Side-chain changes in a minibinder against a TIGR02646 family protein

Target, a TIGR02646 family protein from Thiotrichaceae: MRYIHKQAAPDFFVTEIEQPEFDDSTFSLHCKTRLREYISTEQQQLCAYCEAKLEKNHSHLEHMEPQKQNPKRRFDYQNLVASCDGGNASCSEQERDAYEGFDINSCGHRKDNAFDESLFLNPVVVKNIQAHFNYDRNTAEISASELAPAKASYMIDLLHLNSVYLCVSRDQARIAFVKVLINKTPQIQQQMLKQSRPFISFLQACFQQKEPQSK

Starting binder: KKLEKLWRLLRSIRREGPFDFDIDDYDFDDDDDDEEDLKEFGELIKEILKKGGNSYADLLREINEFARRRR

Co-folded model of the target and the binder:
């Protein structure tokens, strides 16, 4: 999970929500679609939570603090991120059979209206959020680091970040990235780990060389 | 539920490695209805992993095939 540096709210969104008769029922599908695409670009096409590639038809606007708990933040741009729709919506028909019988719901749809302000690690606020999580190269599991283990554990459970689908997806990204690294210099390999790509935090945990810190 | 147990066992074997994993040390759930099937699956997965080269996608197919045969 990476820090999201949000920009100012886009003019088309500000114009829409400032209309005199604006409410939830007048929030146009066209504006919601543009907003989701704008926020997806802001996030380099990665899910705010799991870092899966965001697909146009398999992503949604996510209220990190739910509308039900704080209606005042319903249209707060800083509370809006793009989330994947979770495994069920992102699977092809062929993949769907492989996951039959598993609960692969994850990210925004898994979280739904659940929110504990004291535990939630907000990727828009917590600049070092990536350091709160560790990964196992062999299992592709995410775990809490020692920084704030109760908060990180809450996030992992809340978002189902160790679903079968996400573990398989991270492992597939690792295997594919190994192929990309073939015949690359160490300098190029490090540069490739700085580029935004699906599951980049996991790939960095697997392949980033730890620089000597003491001399 | 059986699928989830098979998945957890597979992850445990992959975490420790197929040569280091001991099924007798595995912490089965409180409800052990599936313990015999899990031990059989564990030995199957250990043999597959000892041959190397299996992705989670391939191993997920093994889970599904094993569960289907044990209906």
């Amino acid at each position: 999970m990476r820090y999201i540096h949000k920009q100012a709210a886009p003019d088309f969104f500000v114009t829409e929500i400032e209309q005199p008769e604006f409410d939830d029922s007048t929030f146009s599908l066209h504006c919601k679609t543009r907003l989701r695409e704008y926020i997806s670009t802001e996030q380099q096409q990665l899910c705010a939570y799991c870092e899966a590639k965001l697909e146009k038809n398999h992503s949604h606007l996510e209220h990190m603090e739910p509308q039900k708990q704080n209606p005042k933040r319903r249209f707060d741009y800083q509370n809006l991120v793009a989330s994947c729709d979770g495994g069920n919506a992102s699977c092809s028909e062929q993949e769907r059979d492989a996951y039959e019988g598993f609960d692969i719901n994850s990210c925004g749809h898994r979280k739904d209206n659940a929110f504990d302000e004291s535990l939630f690690l907000n990727p828009v606020v917590v600049k070092n959020i990536q350091a709160h999580f560790n990964y196992d190269r062999n299992t592709a599991e995410i775990s809490a680091s020692e920084l704030a283990p109760a908060k990180a554990s809450y996030m992992i459970d809340l978002l189902h970040l160790n679903s079968v689908y996400l573990c398989v997806s991270r492992d597939q990204a690792r295997i594919a990235f190994v192929k990309v690294l073939i015949n690359k210099t160490p300098q190029i390999q490090q540069q490739m780990l700085k580029q935004s790509r699906p599951f980049i935090s996991f790939l960095q945990a697997c392949f980033q060389q730890k620089e000597p810190q003491s001399k | 539920k059986k699928l989830e147990k098979l998945w957890r066992l597979l992850r445990s074997i992959r975490r420790e490695g197929p040569f280091d994993f001991d099924i007798d040390d595995y912490d089965f759930d409180d409800d052990d209805d599936d313990e015999e099937d899990l031990k059989e699956f564990g030995e199957l997965i250990k043999e597959i992993l000892k041959k190397g080269g299996n992705s989670y996608a391939d191993l997920l197919r093994e889970i599904n095939e094993f569960a289907r045969r044990r209906r």

All structures and binding outcomes described here were predicted computationally rather than measured.

Trial 1. L60N+I63T ranked far below the starting design, which served as the first parent. In the binder's third helix, L60 had rested against target A98, Y99, F102 and V164, while I63 only grazed F102. The variant could not be placed reliably. Making this hydrophobic contact polar was a plausible cause, although the trial did not separate the changes.

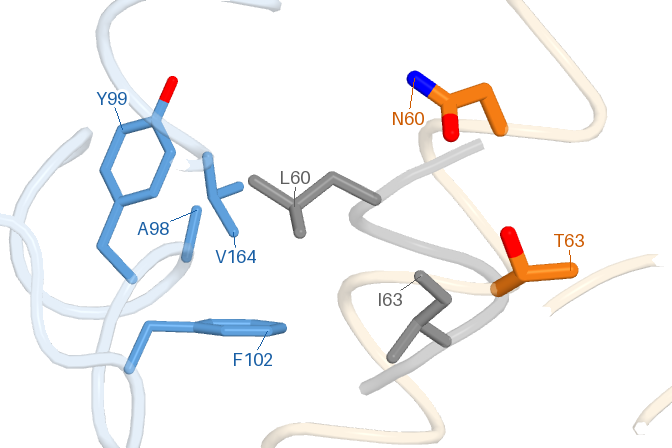
L60N+I63T overlaid on the parent's pose near target A98, Y99, F102 and V164, with old side chains gray, new ones orange and target residues blue. These views use one predicted model apiece and draw its polar contacts as dashes; the discussion ignores those that don't recur across predictions.

Trial 2. With L3G, predicted affinity fell sharply. The leucine, in the binder's first helix, had covered target G101 and F102, and no dependable binding mode emerged without it. Glycine probably both removed that packing and loosened the helix.

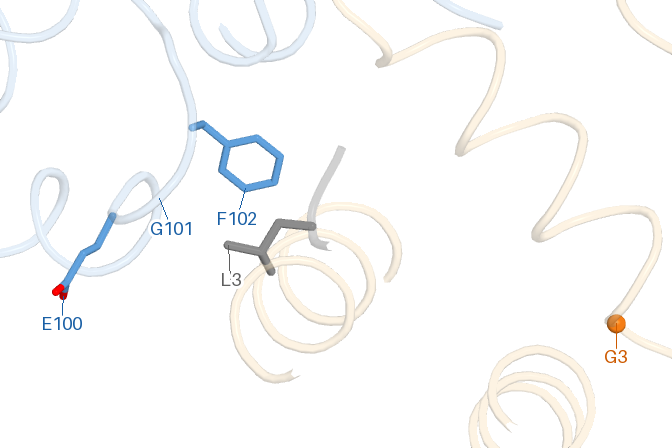
L3G overlaid on the parent's pose beside target E100, G101 and F102.

Trial 3. Y56K ranked far lower than the parent. From the third helix, the tyrosine had lain against target T139, C167, V168 and D171, hydrogen-bonding to the T139 backbone and, through its own backbone, to D171. The variant's position was uncertain, but a charged group may have suited this partly nonpolar surface poorly.

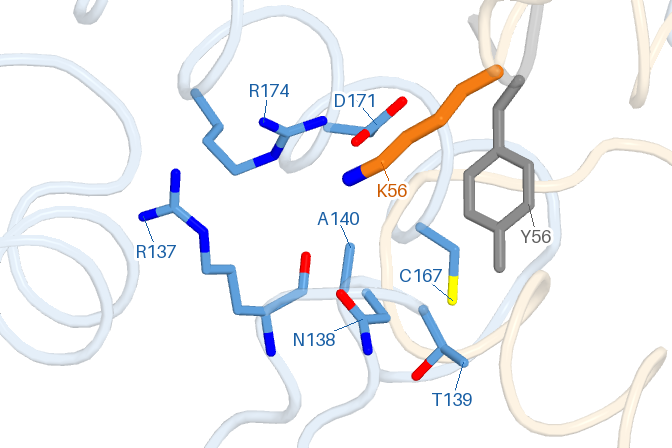
Y56K overlaid on the parent's pose near target T139, C167 and D171.

Trial 4. A57K brought a large fall in predicted affinity. The third-helix alanine had only brushed target V168 and Q172, so it had little contact to lose. Lysine may have crowded the target helix, though there was no trustworthy complex in which to check this.

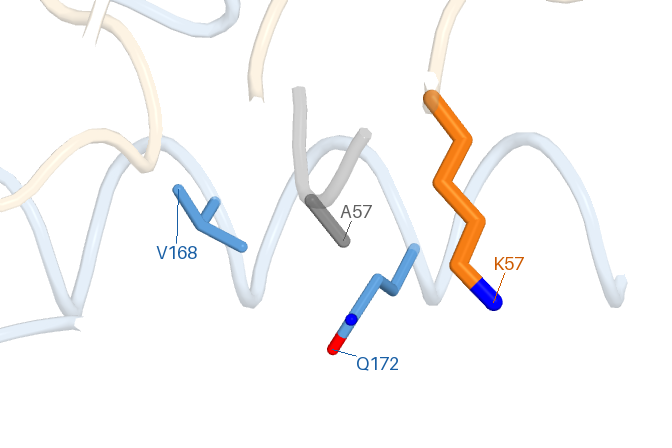
A57K overlaid on the parent's pose beside target V168 and Q172.

Trial 5. Predicted affinity fell steeply with Y56R. No well-defined arrangement replaced the tyrosine's contacts with target T139, C167, V168 and D171. Together with the lysine result, this suggested that a long cationic side chain was unsuitable here, despite the acidic D171 nearby.

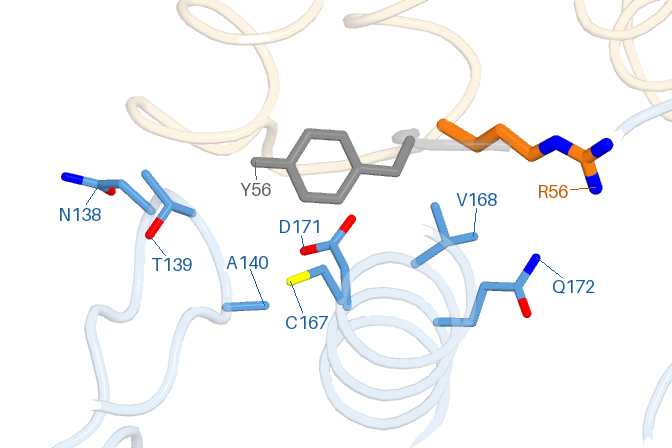
Y56R among target T139, C167, V168 and D171.

Trial 6. Y56L ranked higher and became the parent. Leucine kept the packing against target T139, C167, V168 and D171, and the backbone hydrogen bond to D171. The bond to T139 disappeared, as did contact between binder W7 and target C167. A compact hydrophobic group apparently served better than tyrosine's ring and hydroxyl.

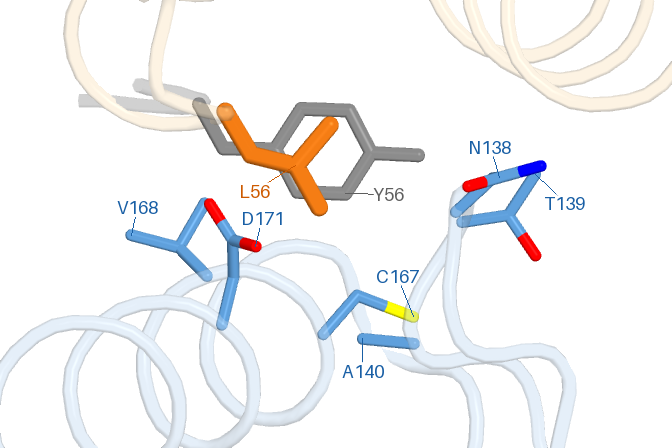
Y56L with target T139, C167, V168 and D171.

Trial 7. R14K lowered predicted affinity greatly. The first-helix arginine had touched target N138 and T139, hydrogen-bonded to the N138 backbone and formed a salt bridge with D171, despite the nearby positive R174. Lysine kept only the N138 packing. Binder E4 gained a hydrogen bond to the target D103 backbone, while binder L60 left target V164. The lost contacts may have contributed, at least in this parent.

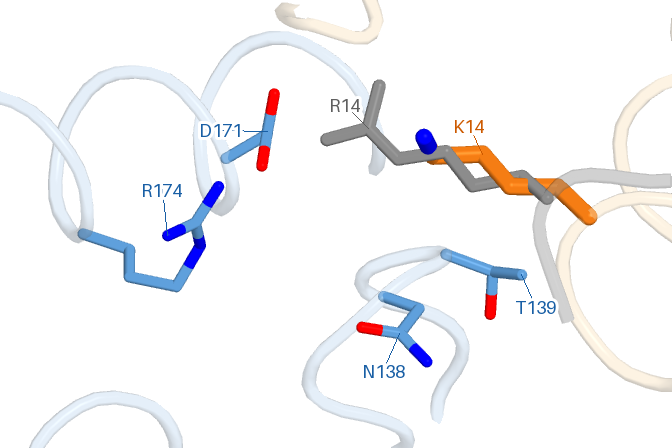
R14K near target N138, T139, D171 and R174.

Trial 8. L3S+R11N ranked lower than the parent. Serine still met target F102 but no longer G101. Further along the first helix, asparagine exchanged the arginine's salt bridge with target E141 for contact with T139. Either loss could have been responsible.

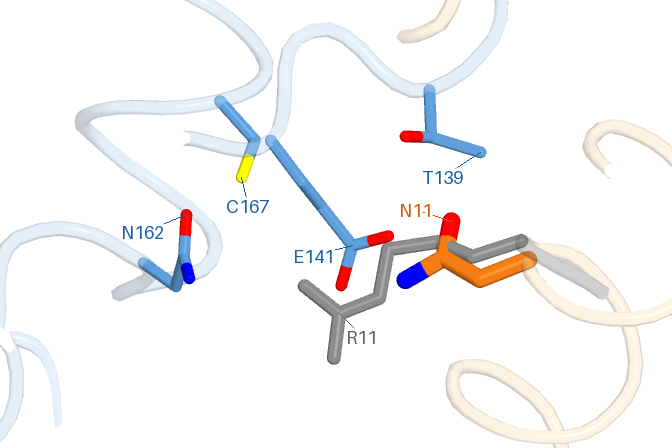
R11N near target T139 and E141.

Trial 9. With R70K, predicted affinity rose, and the change was carried forward. Neither residue, at the end of the third helix, made lasting contact with the target. Binder W7 regained target C167 and binder L60 lost target V164, but these shifts did not clearly explain the gain.

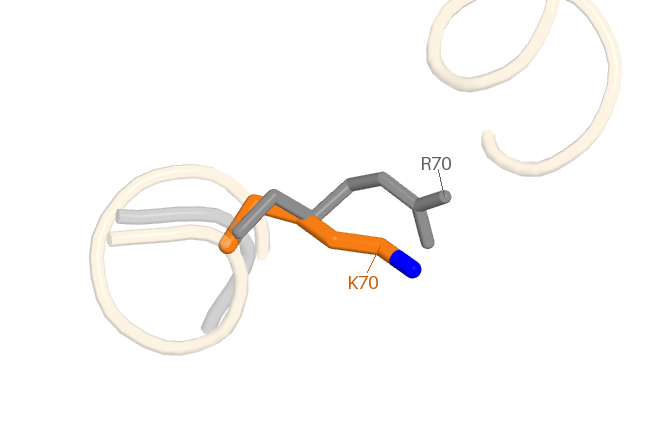
R70K, with no target residue close enough to be drawn.

Trial 10. R14E+L60M ranked far lower. Glutamate lost the hydrogen bond to the target N138 backbone and only skimmed N138 and T139. Methionine kept target Y99 and F102 but traded A98 for V164, and binder L56 lost target T139. The cost could not be assigned to either change from this trial alone.

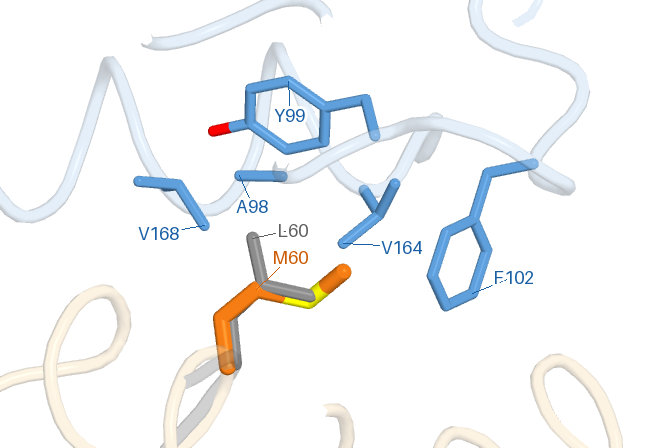
L60M among target A98, Y99, F102 and V164.

Trial 11. I63T left predicted affinity essentially unchanged, and the parent was retained. The faint contact with target F102 vanished, while binder L60 regained target V164 and binder W7 lost target C167. This tolerance pointed to L60N as the likelier cause of the fall in trial 1.

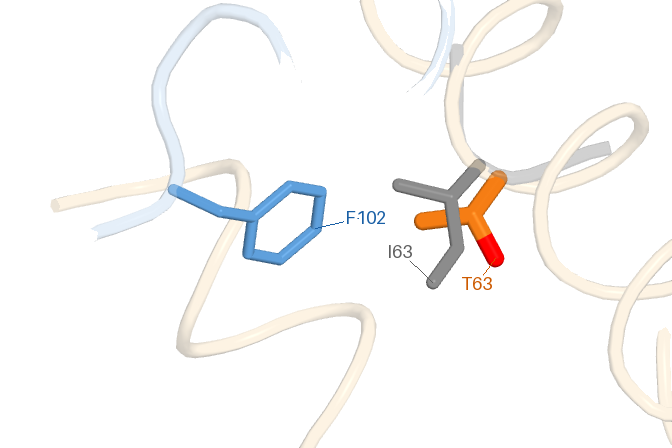
I63T beside target F102.

Trial 12. For R15K+A57V, predicted affinity fell a long way. In the first helix, lysine touched target T139 in place of the arginine's salt bridge with E141, while valine settled against target V168. Binder R14 regained its bridge to target D171, absent in this parent, but binder W7 and L56 lost target C167 and T139, respectively. The missing E141 pairing, added bulk at 57, or both may have mattered.

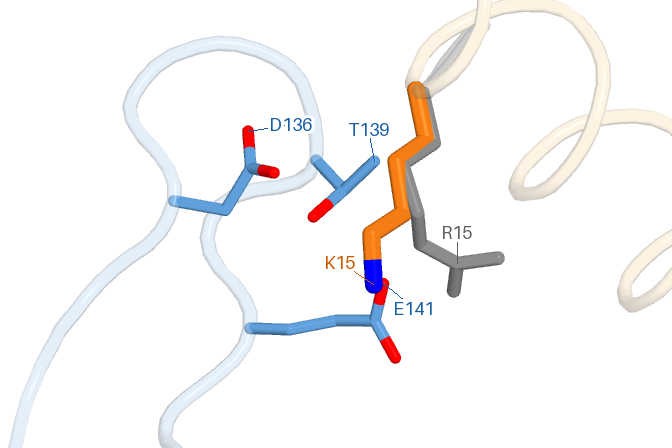
R15K near target D136, T139 and E141.

Trial 13. R11L+R14E ranked about level with the parent and was not adopted. Leucine lay against target T139 and E141 without a salt bridge, glutamate gave up the bond to target N138, and binder W7 lost target C167. Neither arginine was therefore indispensable, although the changes may have offset each other. The contacts did not explain why this pair was tolerated when R14K was not.

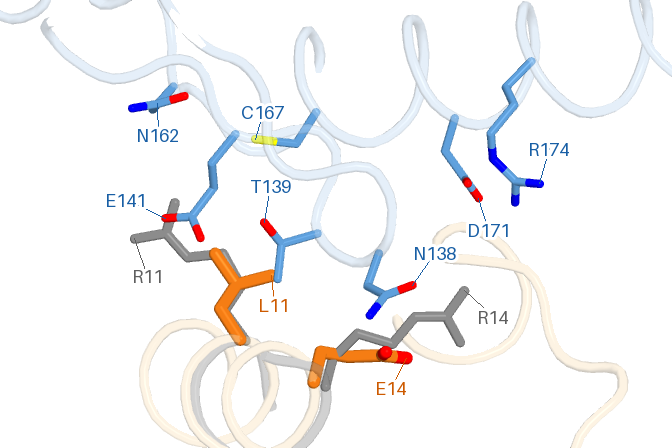
R11L+R14E with target N138, T139, E141 and R174.

Trial 14. W7F lowered predicted affinity. The smaller ring on the first helix still reached target V164 and C167 but not F102, and binder R14 and L56 both lost target T139. Tryptophan's broader surface probably filled this site better.

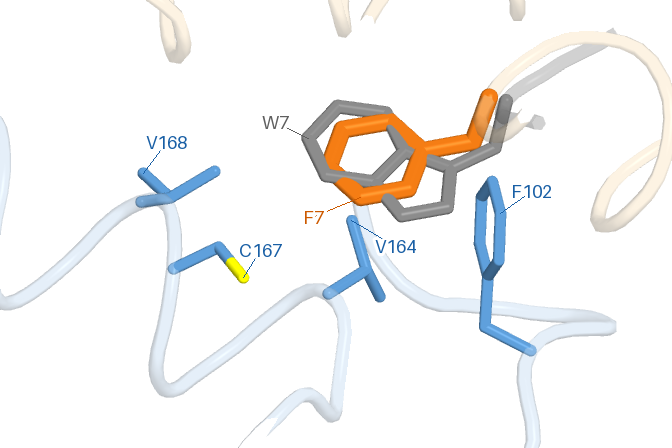
W7F among target F102, V164, C167 and V168.

Trial 15. E4Y+L60E ranked far below the parent. In the first helix, tyrosine reproduced the glutamate's contact with target F102 and its hydrogen bond to the D103 backbone. Binder E60 kept target Y99 and gained V164 but lost A98 and F102, while binder R14 and L56 lost target T139 and C167, respectively. A charge within the hydrophobic patch was the likelier cause, though it was not tested alone.

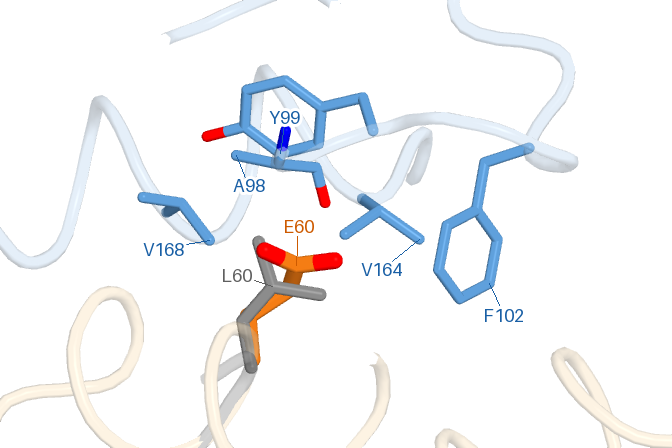
L60E with target A98, Y99, F102 and V164.

Trial 16. Predicted affinity dropped heavily with L3T+N64L. Binder L3 had covered target G101 and F102, and N64, in the third helix, had hydrogen-bonded to the target A98 backbone. The variant found no convincing placement. Threonine's shorter reach and leucine's lack of a side-chain amide were both possible reasons.

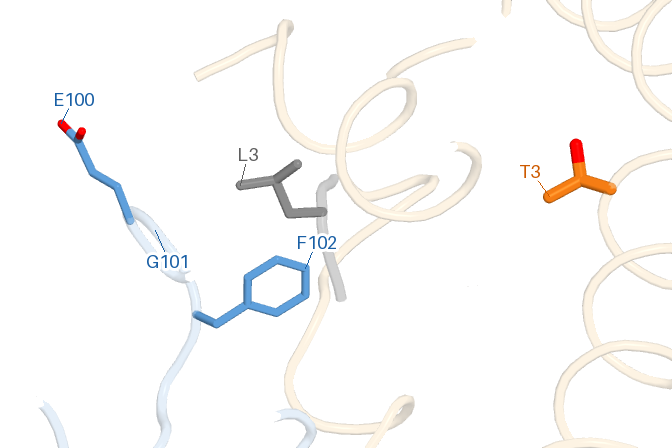
L3T overlaid on the parent's pose beside target E100, G101 and F102.

Trial 17. L3M+R15A ranked lower. Methionine preserved the contacts with target G101 and F102, whereas alanine lost the salt bridge to target E141 and scarcely reached T139. Binder W7 also lost target C167. The missing ion pair offered a reasonable explanation, but a cost from methionine could not be excluded.

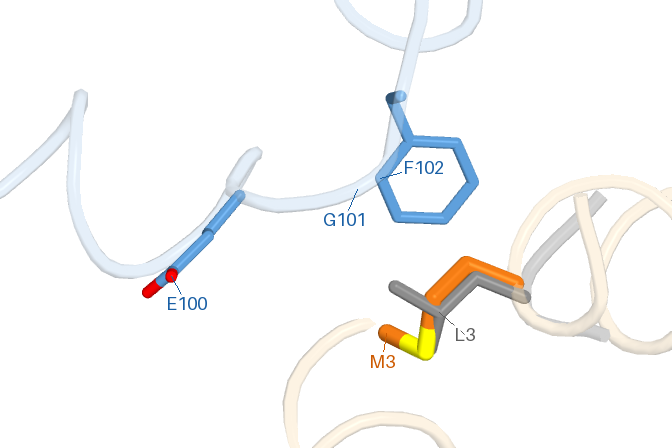
L3M beside target E100, G101 and F102.

Trial 18. K2F+R11Q raised predicted affinity, and both changes were kept. Position 2, in the first helix, made no persistent target contact before or after. Glutamine gave up the salt bridge with target E141, instead resting against T139 and hydrogen-bonding to its backbone. Binder L60 regained target V164, while binder W7 and L56 lost target F102 and T139, respectively. The new hydrogen bond may have helped, but neither change was isolated.

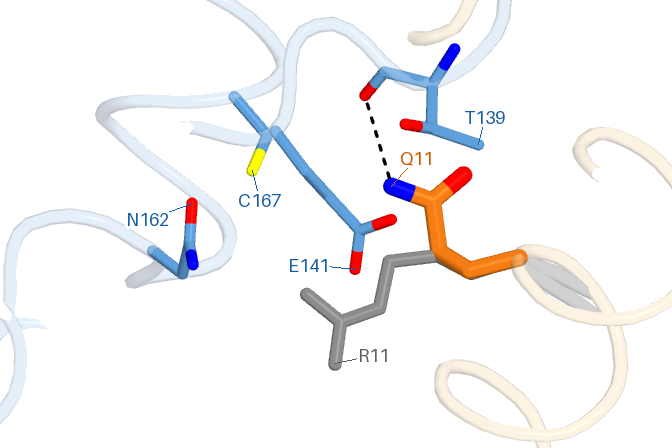
R11Q near target T139 and E141.

The best design, K2F+R11Q+Y56L+R70K, ranked far higher than the starting binder and had a confidently predicted interface.

Final binder: KFLEKLWRLLQSIRREGPFDFDIDDYDFDDDDDDEEDLKEFGELIKEILKKGGNSLADLLREINEFARRKR

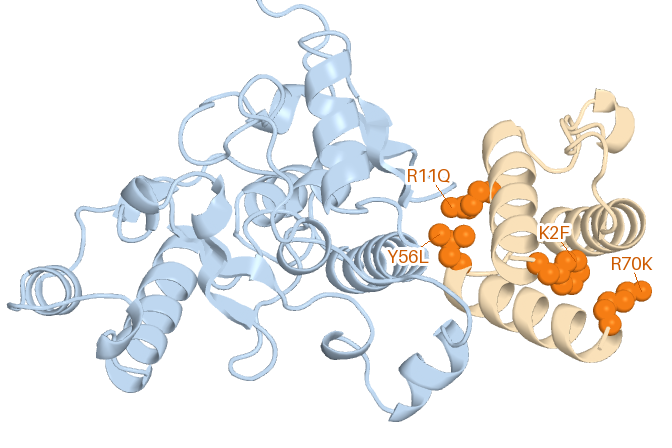
The final complex, with the target pale blue, the binder pale orange and side chains that differ from the start as orange spheres.

Against this target, the predictions favored a hydrophobic face built from the binder's first and third helices. Leucine at 3 covered target G101 and F102, tryptophan at 7 met V164, C167 and V168, leucine at 56 met C167, V168 and D171, and leucine at 60 spanned A98, Y99, F102 and V164.

Around that face, the favored design placed polar side chains. Binder R15 paired with target E141, while binder Q11, R14 and N64 hydrogen-bonded to the target backbone at T139, N138 and A98, respectively. Position 11 did not need a positive charge, 63 tolerated threonine, and the evidence at 14 was mixed.

The predictions argued against glycine at binder position 3, a smaller ring at 7, lysine at 14 or 57, and positive charge at 56. Less directly, since the evidence came from paired changes, they also disfavored small polar residues at 3, polar or charged residues at 60, and replacement of R15 or N64.